# Fitting a nanobody to a Nudix hydrolase, edit by edit

The target is a Nudix hydrolase domain-containing protein from Bacillales. Its modelled binding site is a helix and the loops around it.

Target sequence: MPKPYKIAAKAIIFQGDRVLVLRKSKEERLAKNHHGWDFPGGGLEPDEPIMEALAREVWEETGLQVKVVGPVYIHDEVQEEKHLVVIKFACHQPEGELLLSGEHESAFWFPIDDVPGSVLPEWMKDEVARAWHIICNPPVK

Starting nanobody: QLQLVESGGGLVQAGGSMRLSCAASRNTEKLGFGWHRQAPGKQRELVAKIYRDKAVYADSVKGRFTISRDNTKNTVYLQMNSLKVEDTAVYYCAAVNVALRIMYWGQGTQVTVSS

A model of the two together, with the target as the first chain:
Amino acid sequence: MPKPYKIAAKAIIFQGDRVLVLRKSKEERLAKNHHGWDFPGGGLEPDEPIMEALAREVWEETGLQVKVVGPVYIHDEVQEEKHLVVIKFACHQPEGELLLSGEHESAFWFPIDDVPGSVLPEWMKDEVARAWHIICNPPVK
Amino acid sequence: QLQLVESGGGLVQAGGSMRLSCAASRNTEKLGFGWHRQAPGKQRELVAKIYRDKAVYADSVKGRFTISRDNTKNTVYLQMNSLKVEDTAVYYCAAVNVALRIMYWGQGTQVTVSS
């Protein structure tokens, strides 16, 4: 039987020359054996446009509203029960007051220049660099 | 377009309880809601937020405050228990249309907790 698609959207959020990175809660790290670093975002609900899902998940997880600049990266993966597709977006101009949902214990605004030498996973460093390029060279006006 | 009206504030002694209400002028089912507060001389802070059935609380109020909503009355509530003098502030209801990046604010209601 073909596996259902599951689509998720993630936001790489910049404020000036800093990028928002989240730390998953201790419970999430232990339960899922994750490295523990994350960008805000999550899965689309049925019949939900992807831009609405991104905005909703970012607000639910962080309390922030952001402006999307453009797509950065698509990762997909055929798992045991689903075909997961994750689309990542470069975002900026966050508004609102930070309040993290229970999936995450802390948030960090990393200076972009510090990311290459940081403790962040290599995939995250790569995606920050790609997203920063989009921020600095936005697609069509 | 959307109007939010807070009510239920006033004076209460420390250890007491109070319930704030935020009545919306139209159907709000697809909106997120937050309760913010601003104490004298401090920056405004988001203390509770809710989208559908998922509520999130600031550490300073967790276990004492409960946000809830009644979609049939277009009303959001903040139940505040075990109140402390530090909870004294003007409390604002905010509604968020995250897809359109629009935020709506009420006028605020004063909560004063006396020792």

The target's helix presents Ala55 and Trp59 among the charged Glu52, Arg56 and Glu60, while its loops supply Glu45, Gln65, Glu97 and Leu99. Numbering runs sequentially along each chain and follows no antibody scheme. All structures and binding outcomes here are computed rather than measured.

Each trial edits the incumbent, the best nanobody so far, and is judged against it.

## The binding loops and the target helix

Trial 1: What does changing Val98 to Pro do? This CDR3 valine rests against the target's Ala55, Arg56 and Trp59.

Prediction: The variant is a better predicted binder and becomes the incumbent. Proline still touches Ala55 and Trp59, while a hydrogen bond and a salt bridge disappear elsewhere. The contacts do not explain the gain, though a ring may suit this surface better than a branched side chain.

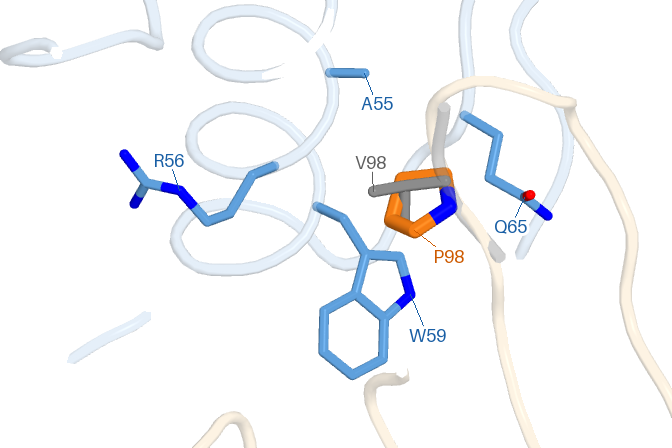
Val98 to Pro, with the old side chain gray, the new one orange, and target Ala55, Arg56, Trp59 and Gln65 blue. Each close-up shows one of several predicted models, with close polar atoms joined by dashes; the discussion ignores those that don't recur across predictions.

Trial 2: What about Gly32 to Phe with Arg52 to Asn? Gly32 in CDR1 only grazes target Trp59, and Arg52 in CDR2 forms a salt bridge with target Glu45.

Prediction: The pair is predicted to be deleterious and is dropped. Phe32 reaches the target's Arg56 and Trp59, but Asn52 finds no lasting partner, and binder Tyr51 loses contact with Arg56. Crowding or the missing salt bridge could be responsible.

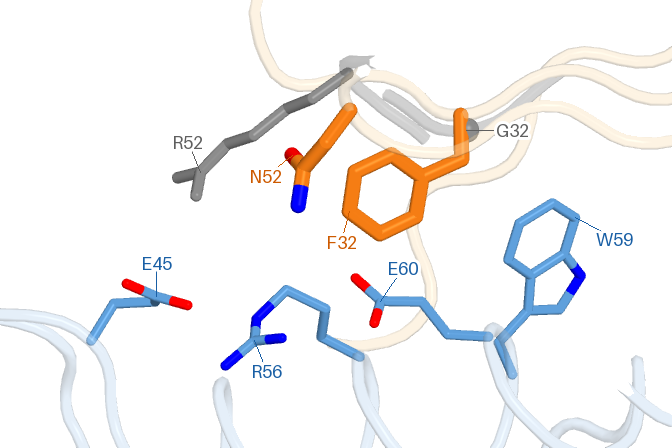
Gly32 to Phe and Arg52 to Asn, with target Glu45, Arg56, Trp59 and Glu60.

Trial 3: How does Tyr51 to Trp fare? This CDR2 tyrosine lies against the target's Arg56 and Glu60.

Prediction: The edit is predicted to be beneficial and is carried forward. Tryptophan keeps both contacts and adds target Trp59, so its larger ring probably covers more of the helix.

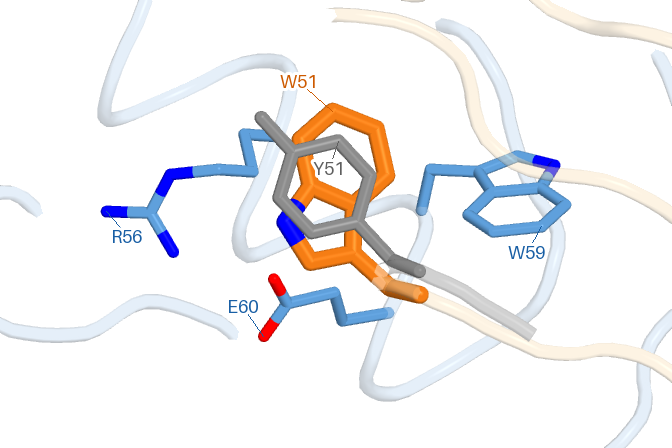
Tyr51 to Trp, beside target Arg56, Trp59 and Glu60.

Trial 4: What follows from Trp51 to Pro? The tryptophan spans the target's Arg56, Trp59 and Glu60.

Prediction: This is a far poorer predicted binder, so Trp51 stays. Proline loses Arg56, and binder Arg52 now sits near that like charge, although it also pairs with Glu60. Losing the aromatic face is a likely cost, and proline may strain the backbone too.

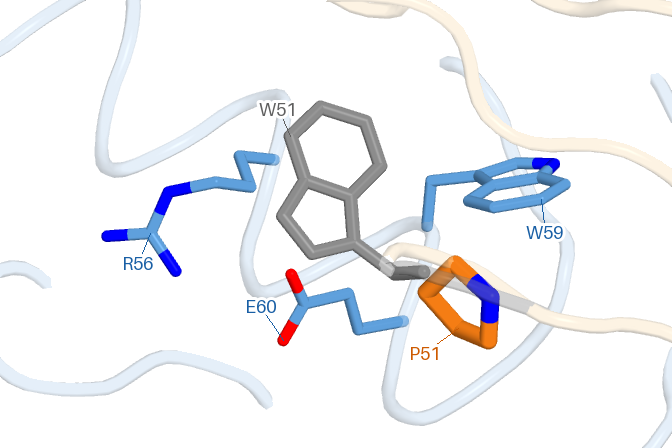
Trp51 to Pro, beside target Arg56, Trp59 and Glu60.

Trial 5: What if Trp51 to Tyr comes with Ile102 to Ser? Trp51 covers the same helix patch, while Ile102 in CDR3 just brushes target Gln65.

Prediction: The combination is a poorer predicted binder and is set aside. Ser102 gains a backbone hydrogen bond to Gln65, but Tyr51 gives up target Trp59. Trial 3 suggests the smaller ring is a cost; the serine's own effect is unknown.

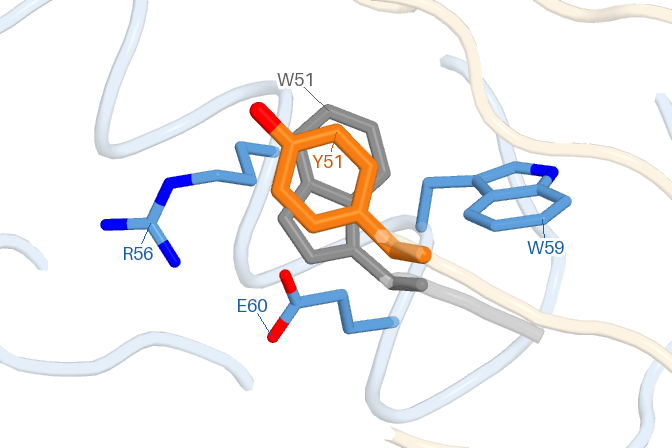
Trp51 to Tyr, beside target Arg56, Trp59 and Glu60.

Trial 6: And Trp51 to Gln with Arg52 to His? These neighbors contact the target's helix and Glu45, respectively.

Prediction: Together they are predicted to be strongly deleterious, and neither is kept. Gln51 touches target Trp59 and Glu60 but misses Arg56, and His52 holds no consistent contact. Both the lost ring and the lost salt bridge may contribute.

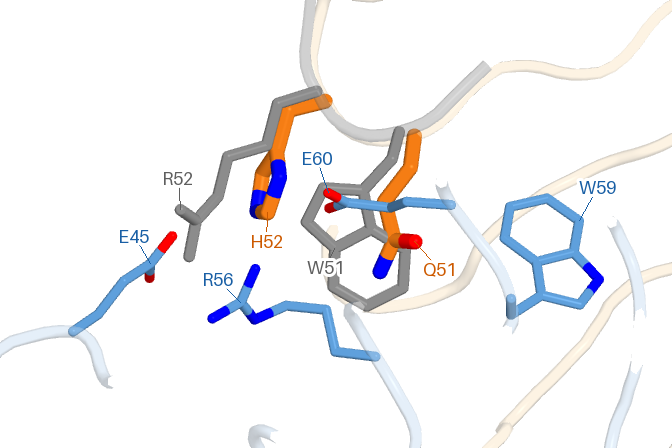
Trp51 to Gln and Arg52 to His, with target Glu45, Arg56, Trp59 and Glu60.

Trial 7: What is the effect of Phe33 to Leu? This CDR1 residue makes only glancing contact with target Trp59.

Prediction: The edit is predicted to be neutral, and the incumbent keeps Phe33. Leucine is just as peripheral, which probably explains why the hydrophobic swap matters little.

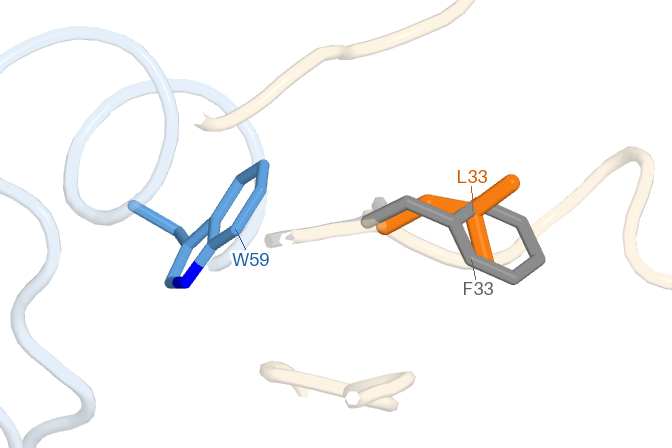
Phe33 to Leu, near target Trp59.

## CDR3, the helix and target Gln65

Trial 8: What happens with Pro98 to Tyr? In the incumbent's model, proline touches the target's Ala55, Arg56 and Trp59.

Prediction: Tyrosine gives a better predicted binder, the new incumbent. It meets the same residues, plausibly with a broader surface. Contacts also shift elsewhere: framework His36 and Arg44 engage target Glu97, while binder Trp51 loses target Trp59.

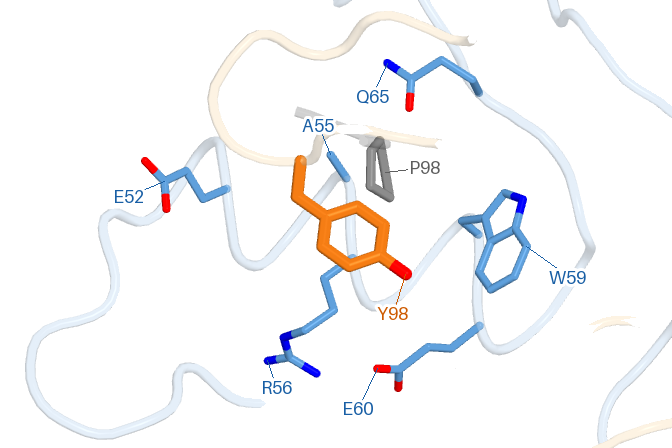
Pro98 to Tyr, with target residues including Ala55, Arg56 and Trp59.

Trial 9: How does Met103 to Thr compare? This CDR3 methionine lies along the target's Gln65, Glu95 and Gly96.

Prediction: The edit is predicted to be deleterious, so methionine remains. Threonine hydrogen-bonds to Gln65 but loses the packing, and framework His36 and Arg44 release target Glu97. A short polar side chain seems unable to replace methionine's reach.

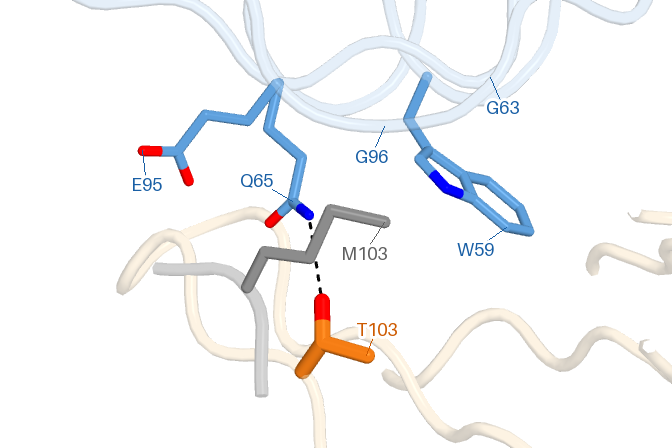
Met103 to Thr, with target residues including Gln65, Glu95 and Gly96.

Trial 10: What about Ala99 to Ile plus Met103 to Phe? Ala99 in CDR3 scarcely reaches target Glu52, and Met103 retains its loop contacts.

Prediction: The result is a much poorer predicted binder and is discarded. Ile99 settles against Glu52, but Phe103 keeps only target Gln65, and binder Arg101 and Trp105 lose contacts. Added bulk may displace CDR3, though neither edit can be singled out.

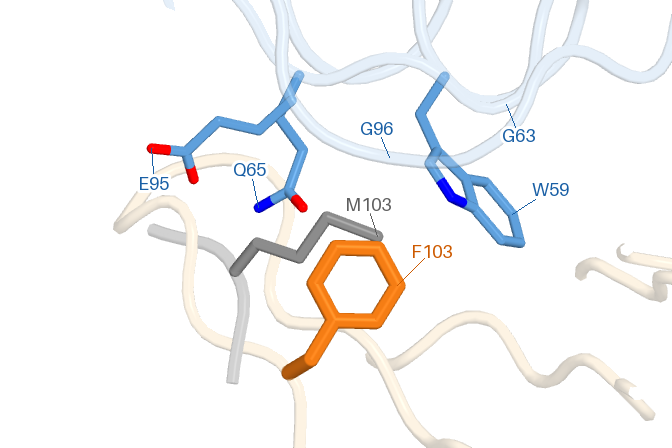
Met103 to Phe, with target residues including Gln65, Glu95 and Gly96.

Trial 11: What does Tyr98 to Val do in this setting? The tyrosine sits on the target's Ala55, Arg56 and Trp59.

Prediction: Valine is predicted to be strongly deleterious, and Tyr98 stays. Its partners are unchanged, but binder Arg101 loses target Ala55 and binder Met103 loses target Gln65. The larger ring may help seat the whole loop.

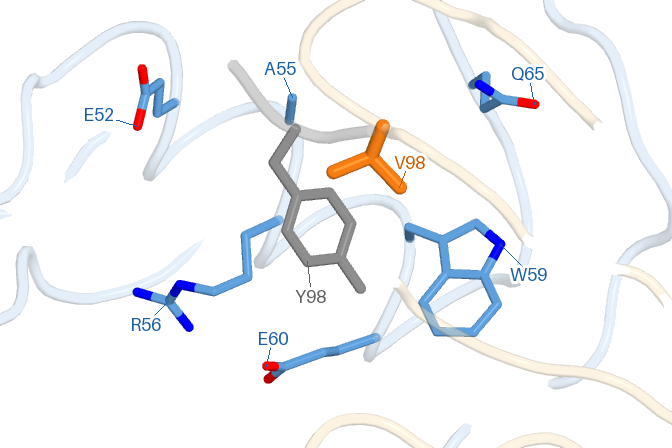
Tyr98 to Val, with target residues including Ala55, Arg56 and Trp59.

Trial 12: How do Val56 to Thr and Val96 to Trp fare together? Val56 in CDR2 touches target Leu99 and Ser101, and Val96 in CDR3 touches target Trp59.

Prediction: The pair is predicted to be beneficial, and both edits enter the incumbent. Thr56 keeps only Leu99. Trp96 spreads over target Ala55, Trp59 and Gln65 and hydrogen-bonds to the Ala55 backbone, while binder Lys30 gains a salt bridge to target Glu52. The wider coverage may help, but neither edit is tested alone.

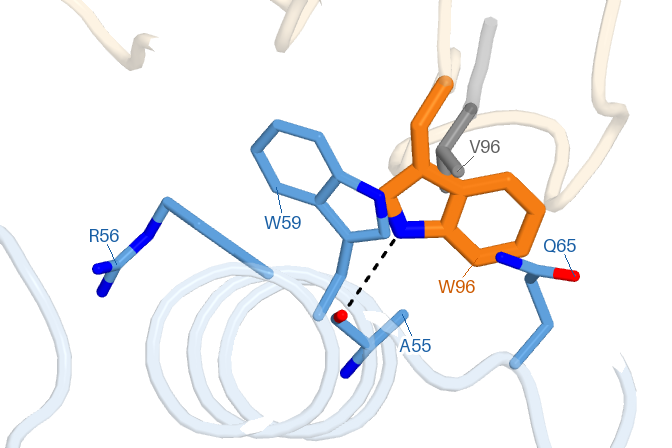
Val96 to Trp, with target Ala55, Arg56, Trp59 and Gln65.

## CDR2 and CDR1 around target Trp59

Trial 13: What comes of Lys49 to Thr? This CDR2 lysine lies against the target's Trp59, Gly63 and Leu99 and hydrogen-bonds to the backbones of Glu60 and Leu99.

Prediction: The variant is a far poorer predicted binder and is dropped. It cannot be placed reliably on the target, so its contacts are unknown. Threonine is probably too short to reach those backbone oxygens.

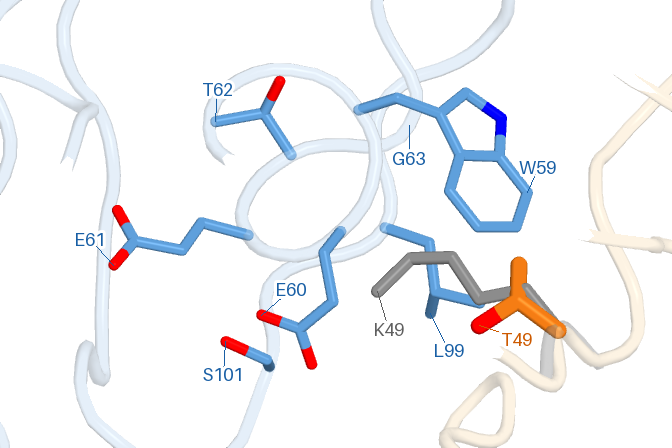
Lys49 to Thr, overlaid on the earlier design's pose near target Trp59, Glu60, Gly63 and Leu99.

Trial 14: And Lys49 to Asp? The lysine being replaced bridges the end of the target's helix and its Leu99 loop.

Prediction: This edit is also predicted to be strongly deleterious, so Lys49 remains. No dependable binding arrangement emerges. Aspartate is short and negative, likely a poor match for carbonyl oxygens that favor a positive hydrogen-bond donor.

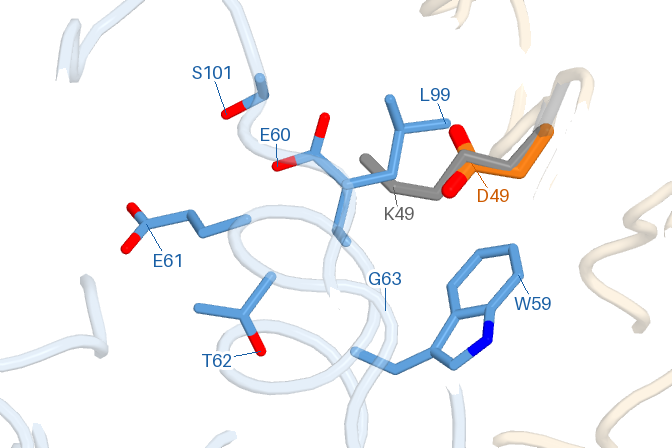
Lys49 to Asp, overlaid on the earlier design's pose near target Trp59, Glu60, Gly63 and Leu99.

Trial 15: What does Gly32 to Val change? The CDR1 glycine makes only faint contact with target Trp59.

Prediction: Valine makes a much poorer predicted binder, and glycine stays. It presses against Trp59, but binder Trp51 loses target Glu60 and binder Trp96 loses its hydrogen bond to target Ala55. A side chain here may unsettle its neighbors, which would also fit trial 2.

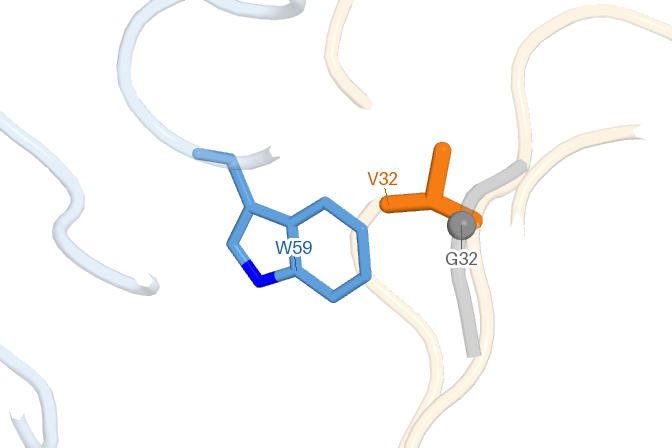
Gly32 to Val, beside target Trp59.

## CDR3 at the start of the helix

Trial 16: How does Tyr98 to Glu fare? The tyrosine now rests on the target's Glu52, Ala55 and Arg56.

Prediction: Glutamate is predicted to be strongly deleterious and is not adopted. The modelled complex is too uncertain to read contacts from. The edit removes an aromatic surface and may bring a repelling charge near Glu52.

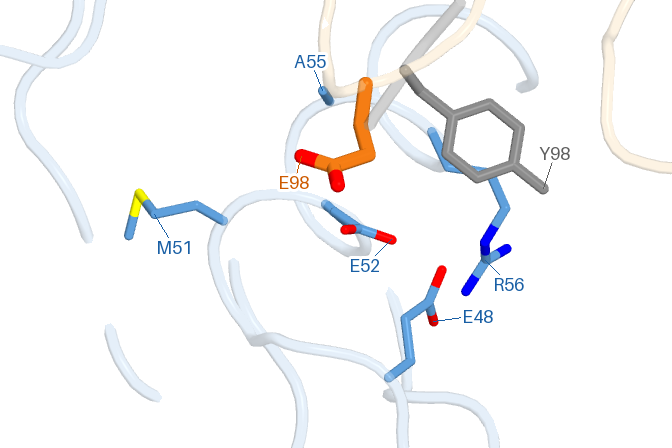
Tyr98 to Glu, overlaid on the earlier design's pose near target Glu52, Ala55 and Arg56.

Trial 17: What about Arg101 to Lys? This CDR3 arginine leans on target Ala55.

Prediction: The swap is predicted to be neutral, leaving the incumbent unchanged. Lysine keeps Ala55 and adds target Met51. Either long, positive side chain appears to serve.

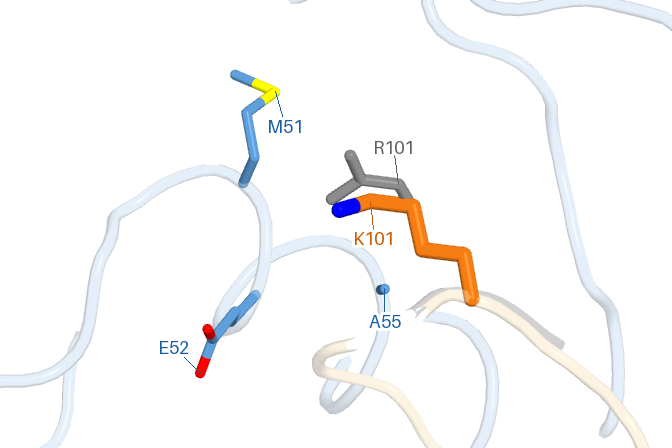
Arg101 to Lys, with target Met51, Glu52 and Ala55.

## The whole interface

The best design overall comes from trial 12 and is a far better predicted binder than the start, with a confidently modelled interface. It carries Tyr51 to Trp, Val56 to Thr, Val96 to Trp and Val98 to Tyr.

Final nanobody: QLQLVESGGGLVQAGGSMRLSCAASRNTEKLGFGWHRQAPGKQRELVAKIWRDKATYADSVKGRFTISRDNTKNTVYLQMNSLKVEDTAVYYCAAWNYALRIMYWGQGTQVTVSS

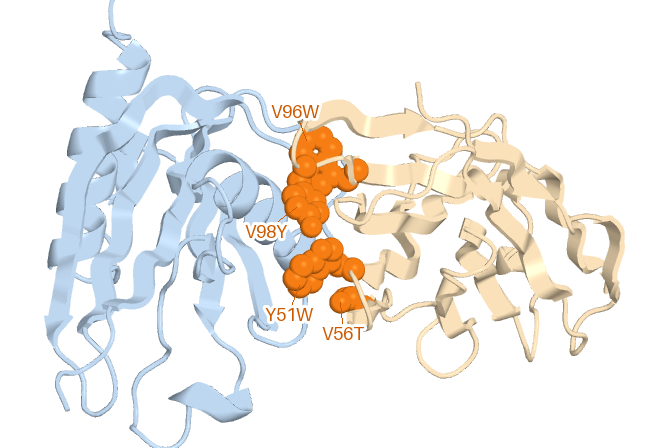
The final complex, with the target pale blue, the binder pale orange and side chains that differ from the start as orange spheres.

The predictions favor broad aromatic side chains over the target's helix from Glu52 to Glu60. Binder Trp51 and Tyr98 each have support from single edits, while Trp96 is supported only together with Thr56.

They also favor a long, positive hydrogen-bond donor at binder position 49, where lysine reaches the target's backbone, along with glycine at 32 and flexible methionine at 103. Binder Arg52 seems worth keeping for its salt bridge to target Glu45, though it is never changed alone. Leucine at 33 and lysine at 101 are tolerated.

In the binder, the predictions argue against short or acidic residues at 49, proline at 51, valine or glutamate at 98, threonine at 103 and added bulk at 32 or at 99 and 103 together. On this surface, a new contact is best weighed against what it costs the neighboring residues.